# Point mutations in a minibinder against a Paenibacillus DUF1036 protein

The target was a DUF1036 domain-containing protein from Paenibacillus.

Target sequence: MSLYFRNSTNSAVRLVIFYTDINKCGIPIVGARGILSGWYRLEPGQTREIVRGSIGGRTINYYAENIARTRVWSGNFLGLVPNYTFSGCWGWSFPDRDLCENCRRVRFRTLDIQPGLVNYTVNFITSSSQRQTNLKDVVAALPSKKVKAK

Starting minibinder sequence: MSKIQKYVKKLKSLLGGTGPIEASLNVSDDGEEEIYVEAKLKNGSIVAEYANGIYTFELESKDHDLDVEKEFDDEEDFEDFMESYIKALNR

All structures and effects reported here came from computational prediction of the interface, and none was measured.

## 1. Leu25Lys

The Leu25Lys variant was predicted to keep the affinity of the starting design, which remained the parent sequence. In the binder's first strand, Leu25 formed backbone hydrogen bonds with target Thr121 and Asn123. Lysine preserved them and also lay against target Tyr120. Strand pairing runs through the main chain, which probably explains why a charged side chain was tolerated.

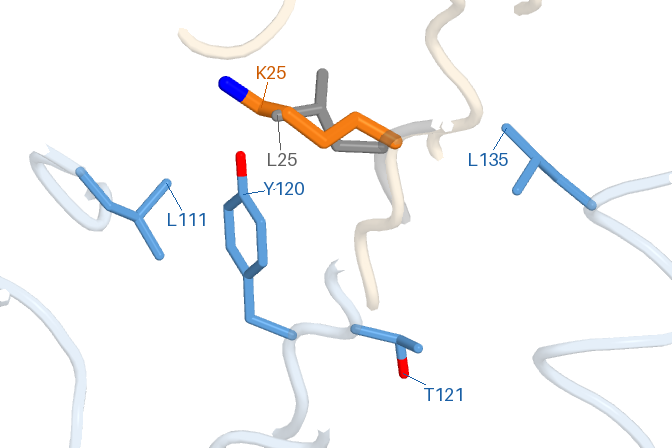
Leu25Lys near target Tyr120 and Thr121, with the old side chain in gray, the new one in orange and target residues in blue. The close-ups each come from a single predicted structure, whose polar contacts are dashed; only those that persist from model to model count as bonds in the text.

## 2. Asn26Ser

Judged against the parent sequence, Asn26Ser conferred no appreciable change in predicted binding and was not retained. Like asparagine, serine at this first-strand position hydrogen-bonded to target Asn123 and touched target Ile125, so a smaller polar group appeared sufficient. Elsewhere, binder Leu25 and Glu34 gained packing contacts, while binder Glu22 and Ser28 lost hydrogen bonds.

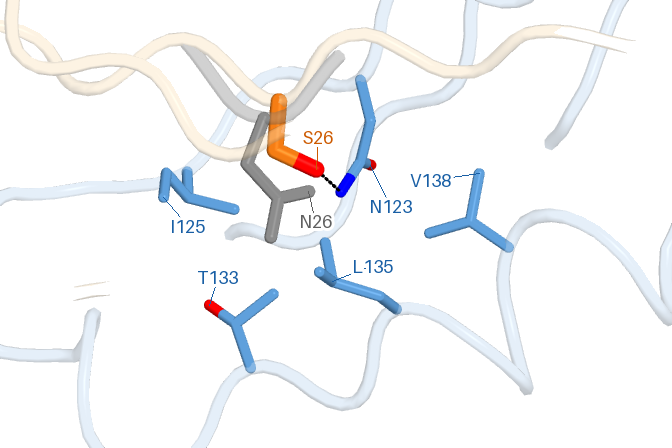
Asn26Ser beside target Asn123 and Ile125.

## 3. Asn26Arg

With Asn26Arg, the binder ended up binding worse in the model, and the mutation was dropped. Arginine lay against target Asn123, Ile125 and Val138, but the hydrogen bond to Asn123 disappeared and the binder shifted. The side chain was probably too long to make the close polar contact available to asparagine and serine.

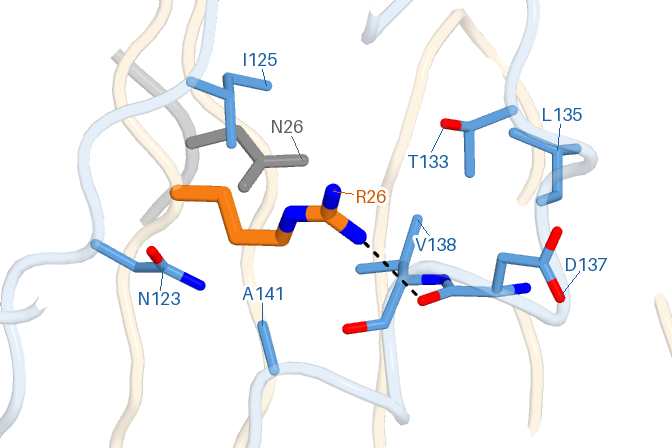
Asn26Arg with target Asn123, Ile125 and Val138.

## 4. Ile21Leu

The Ile21Leu variant was predicted to gain affinity and became the parent sequence. In the first strand, Ile21 had touched target Leu117 and paired through its backbone with target Val118. Leucine kept the pairing but gave up the Leu117 contact. Moving the side-chain branch away from the backbone may have eased the local fit, although the contacts alone did not explain the gain.

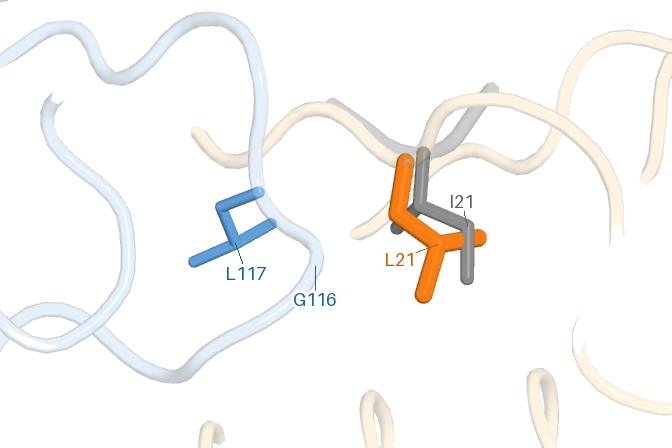
Ile21Leu next to target Gly116 and Leu117.

## 5. Glu34Leu

Relative to the new parent sequence, Glu34Leu greatly diminished predicted binding and was discarded. Glu34, in the second strand, had only grazed target Gln130, Thr133 and Leu135. Leucine settled against Gln130 and Leu135, and binder Ser28 and Glu32 gained hydrogen bonds to target Gln130. These added contacts did not account for the large loss; one possible cause was the removal of a charge from a partly exposed site.

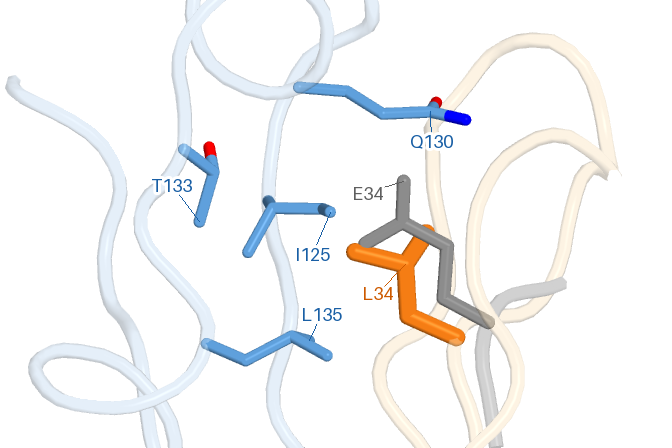
Glu34Leu with target Gln130, Thr133 and Leu135.

## 6. Ser28Leu

Ser28Leu left the binder with weaker predicted binding and was not kept. Ser28, in the first strand, touched target Ile125 and hydrogen-bonded to the backbone of target Ser127. Leucine contacted target Ile125, Ser127 and Gln130 but had no hydroxyl to make that bond. A small polar residue seemed to suit the approach to this target loop better than a bulky hydrophobic one.

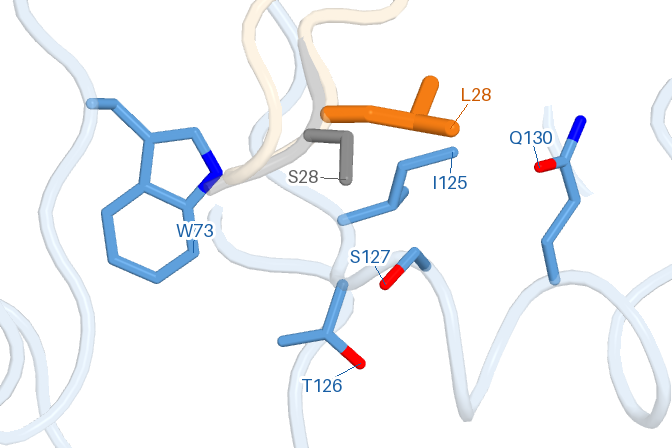
Ser28Leu alongside target Ile125, Ser127 and Gln130.

## 7. Ala23Leu

The Ala23Leu variant was computed to have about the affinity of the parent sequence, which stayed in place. Both residues, in the first strand, contacted target Leu117 and Tyr120 and paired with the backbone of target Asn119 and Thr121. The larger side chain thus found no new partner. Contacts elsewhere were traded, with binder Val8 reaching target Gly116 and binder Ile4 leaving target Tyr120.

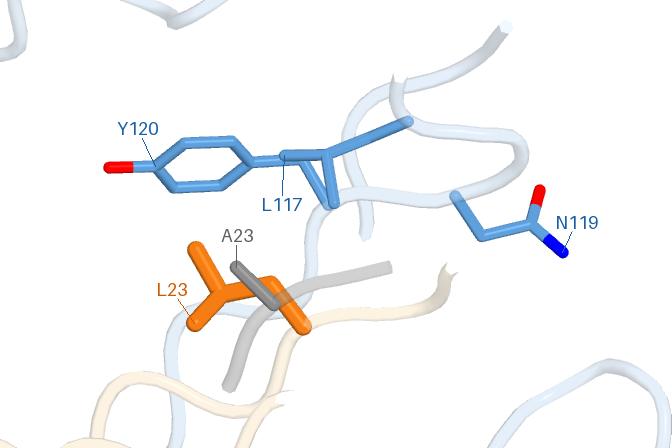
Ala23Leu near target Leu117, Asn119 and Tyr120.

## 8. Glu33Lys

Compared with the parent sequence, Glu33Lys conferred diminished binding in the prediction and was rejected. Glu33, in the second strand, formed a salt bridge with target Arg109, whereas lysine rested against target Ile125. Binder Val27, Ser28 and Asp29 also lost contacts. Replacing an attractive charge with a repulsive one near the arginine was the likely cause.

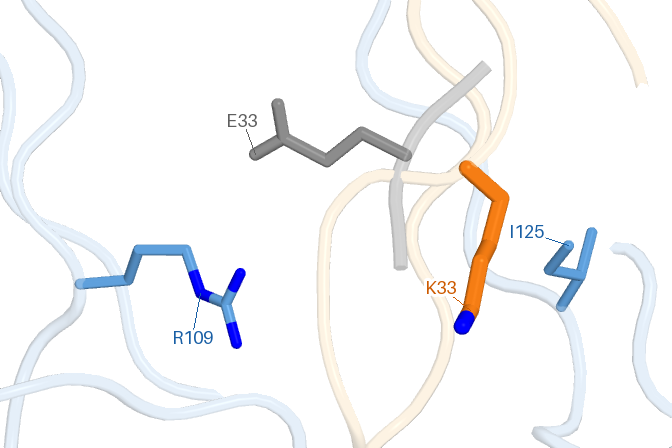
Glu33Lys with target Arg109 and Ile125.

## 9. Ala23Met

As for Ala23Met, the binder was predicted to bind about as well as before, and alanine was kept. Methionine maintained the strand pairing and the contact with target Tyr120, but not that with target Leu117. Binder Pro20 and Leu21 picked up contacts with Leu117, while binder Val8 parted from it and from target Gln114. As with leucine, extra bulk seemed only to redistribute contacts.

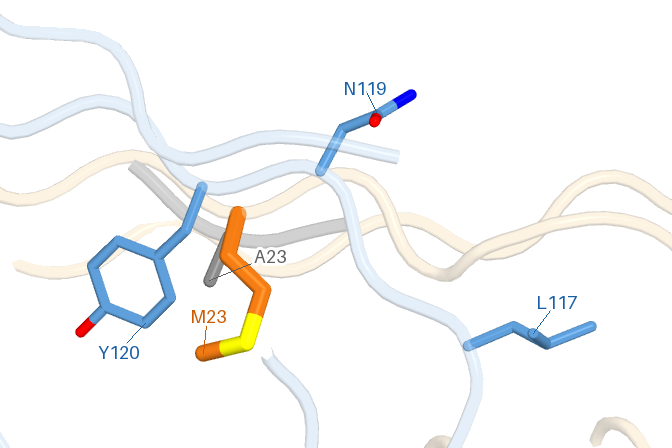
Ala23Met beside target Leu117, Asn119 and Tyr120.

## 10. Asn26Asp

The Asn26Asp variant roughly matched the parent sequence in predicted affinity and was not adopted. In that parent, Asn26 hydrogen-bonded to target Asn123 and the target Thr133 backbone, and touched target Ile125 and Leu135. Aspartate engaged only Asn123, the binder shifted, and binder Tyr36 lost its contacts around target Leu135. The Asn123 hydrogen bond, preserved by serine and aspartate but not arginine, appeared to matter most here.

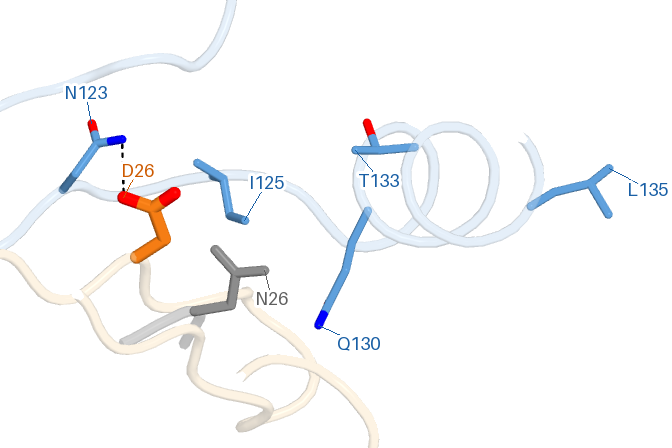
Asn26Asp among target Asn123, Ile125, Thr133 and Leu135.

## 11. Val27Asp

Against the parent sequence, Val27Asp reduced modelled binding and was set aside. Val27, in the first strand, lay against target Trp73 and Arg109, and its backbone bonded to target Trp73, Asn123 and Ile125. Aspartate kept those bonds, adding a salt bridge to Arg109 and a hydrogen bond to target Tyr62, while binder Gly31 lost its bond to Arg109. The cost of stripping water from a carboxylate beside the tryptophan may have outweighed the new interactions.

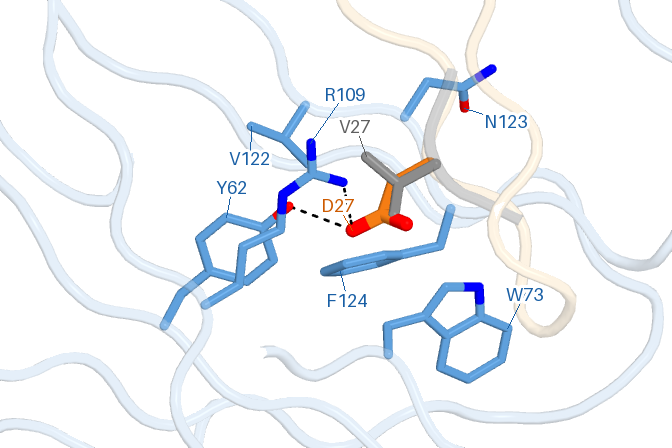
Val27Asp with target Tyr62, Trp73 and Arg109.

## 12. Lys12Met

With Lys12Met, the binder ended up binding better in the model, and the mutation joined Ile21Leu in the parent sequence. Lys12, in the first helix, had scarcely reached target Pro115 and Gly116. Methionine nestled against Gln114, Gly116 and Leu117 of the same target loop, which plausibly favored a flexible, uncharged side chain.

The binder also shifted, bringing its Ser2 and Gln5 to target Asp112 and its Lys9 to target Gln114, while its Ile4, Val8 and Asn26 lost some packing. The gain may therefore have reflected the helix's new placement as well as the methionine itself.

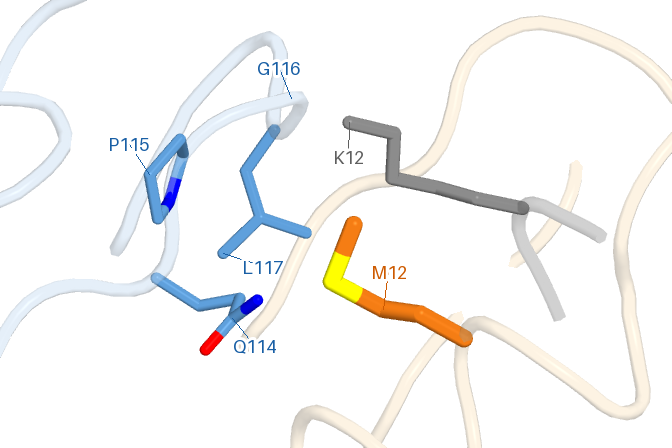
Lys12Met near target Gln114, Pro115, Gly116 and Leu117, with the old binder superimposed on the new pose.

## 13. Leu59Trp

The Leu59Trp variant was predicted to lose affinity and was not carried forward. Neither residue at this fourth-strand position made lasting contact with the target. Nevertheless, the recently gained contacts of binder Ser2, Gln5 and Lys9 disappeared, and the earlier ones of binder Ile4 and Val8 returned. The large ring may have acted indirectly, altering the binder's own packing and the seating of its helix.

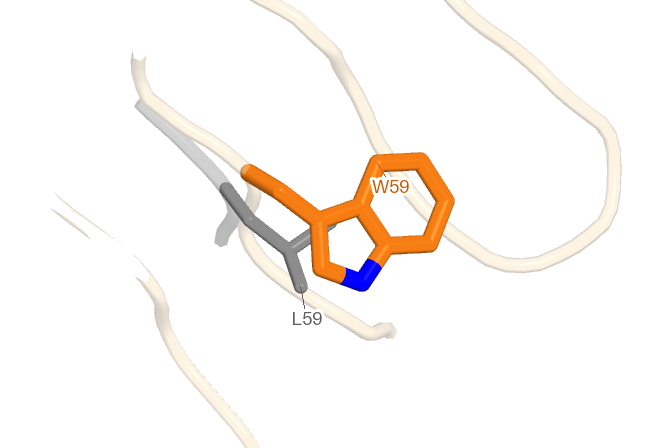
Leu59Trp with the old binder overlaid on the new pose and no target residue near enough to draw.

## 14. Glu58Trp

Judged against the parent sequence, Glu58Trp made essentially no difference to predicted binding, so glutamate remained. From the fourth strand, Glu58 touched Leu135 in a target helix, whereas tryptophan touched target Val139. Exchanging one apparently peripheral contact for another brought no benefit, despite the larger hydrophobic surface.

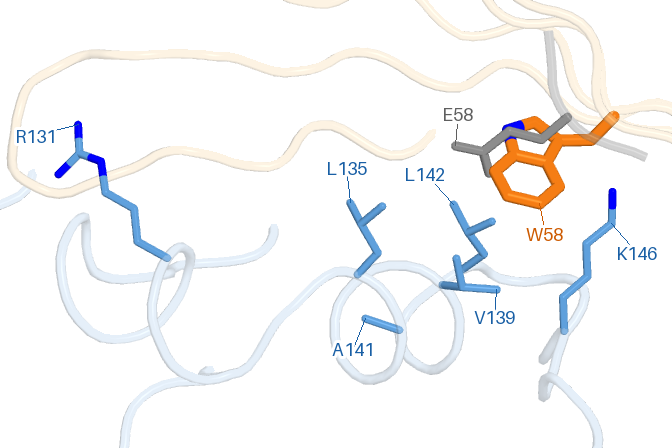
Glu58Trp near target Leu135, Val139 and Leu142.

## 15. Ala23Leu

Repeated in the parent sequence carrying Met12, Ala23Leu left the binder with weaker predicted binding and was rejected. Leucine again preserved the strand pairing and the contacts with target Leu117 and Tyr120. Although binder Glu22 and Asn26 gained contacts, binder Ser2 lost a hydrogen bond to target Asp112 and binder Lys9 left target Gln114. Bulk that had been tolerated earlier may have been incompatible with the new placement of the helix.

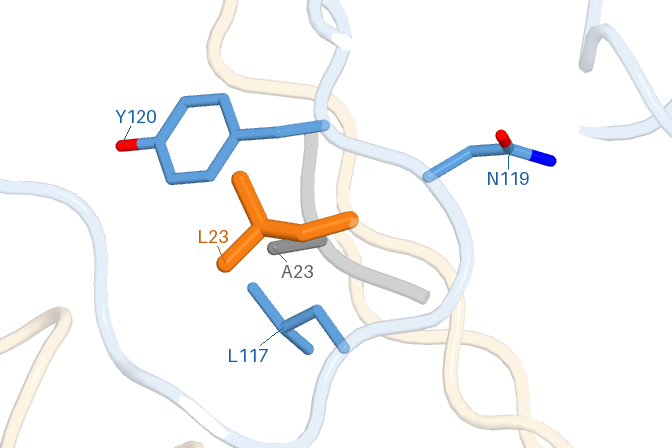
Ala23Leu with target Leu117, Asn119 and Tyr120.

## 16. Ser28Val

The Ser28Val variant lost predicted affinity, leaving the parent sequence unchanged. Valine contacted target Ile125, Thr126 and Ser127 but, like leucine, could not hydrogen-bond to the Ser127 backbone. The binder shifted, and its Ser2, Gln5 and Lys9 lost contacts with target Asp112 and Gln114. Both substitutions suggested a preference for serine's small size and polarity; the bond alone was probably not decisive, since Asn26Ser had lost it without penalty.

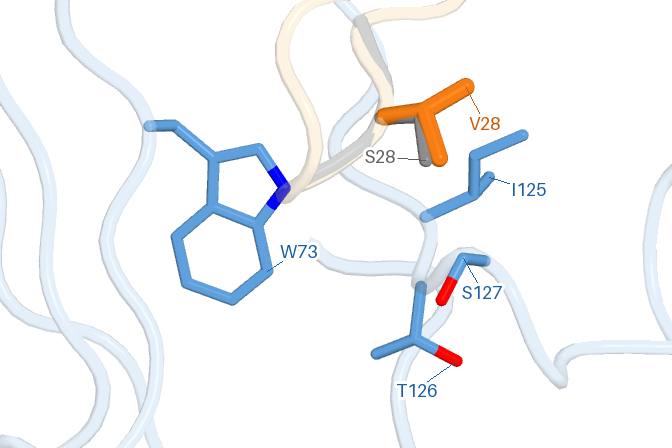
Ser28Val beside target Ile125, Thr126 and Ser127.

## Final design

The best design overall was Lys12Met/Ile21Leu, which was predicted to bind better than the starting design and had a confidently modelled interface.

Final sequence: MSKIQKYVKKLMSLLGGTGPLEASLNVSDDGEEEIYVEAKLKNGSIVAEYANGIYTFELESKDHDLDVEKEFDDEEDFEDFMESYIKALNR

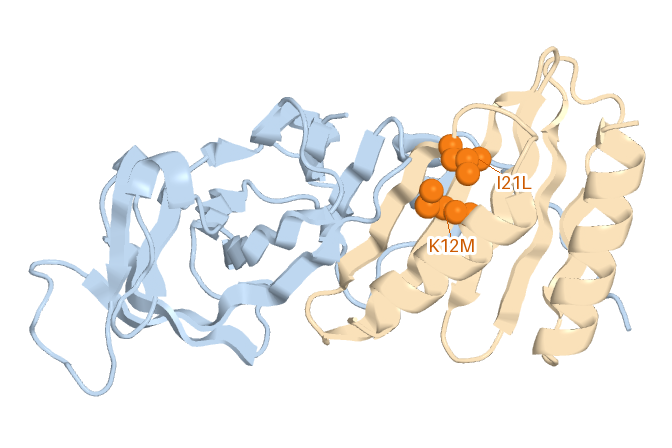
The final complex, with the target in pale blue, the binder in pale orange and the binder's Met12 and Leu21 side chains as orange spheres.

## What the target favored in a binder

The predictions favored a binder strand, spanning residues 21 to 28, paired through its backbone with the target from Val118 to Ile125. Along the binder strand, they preferred leucine over isoleucine at 21, alanine at 23, a short hydrogen-bonding residue at 26, valine over aspartate at 27 and serine at 28. Positions 25 and 58 tolerated the substitutions tried.

At one end of the strand, the models favored binder Met12 against the target loop from Gln114 to Leu117, with the binder's amino terminus reaching target Asp112. At the other, binder Glu33 and Asp29 complemented target Arg109 and Arg71, respectively, although Asp29 was never varied.

The predictions argued against arginine at binder position 26, a negative charge at 27, hydrophobic residues at 28, a positive charge at 33 and especially leucine at 34. With Met12 present, they also disfavored added bulk at 23 or 59. Extra contacts alone were a poor guide to predicted affinity.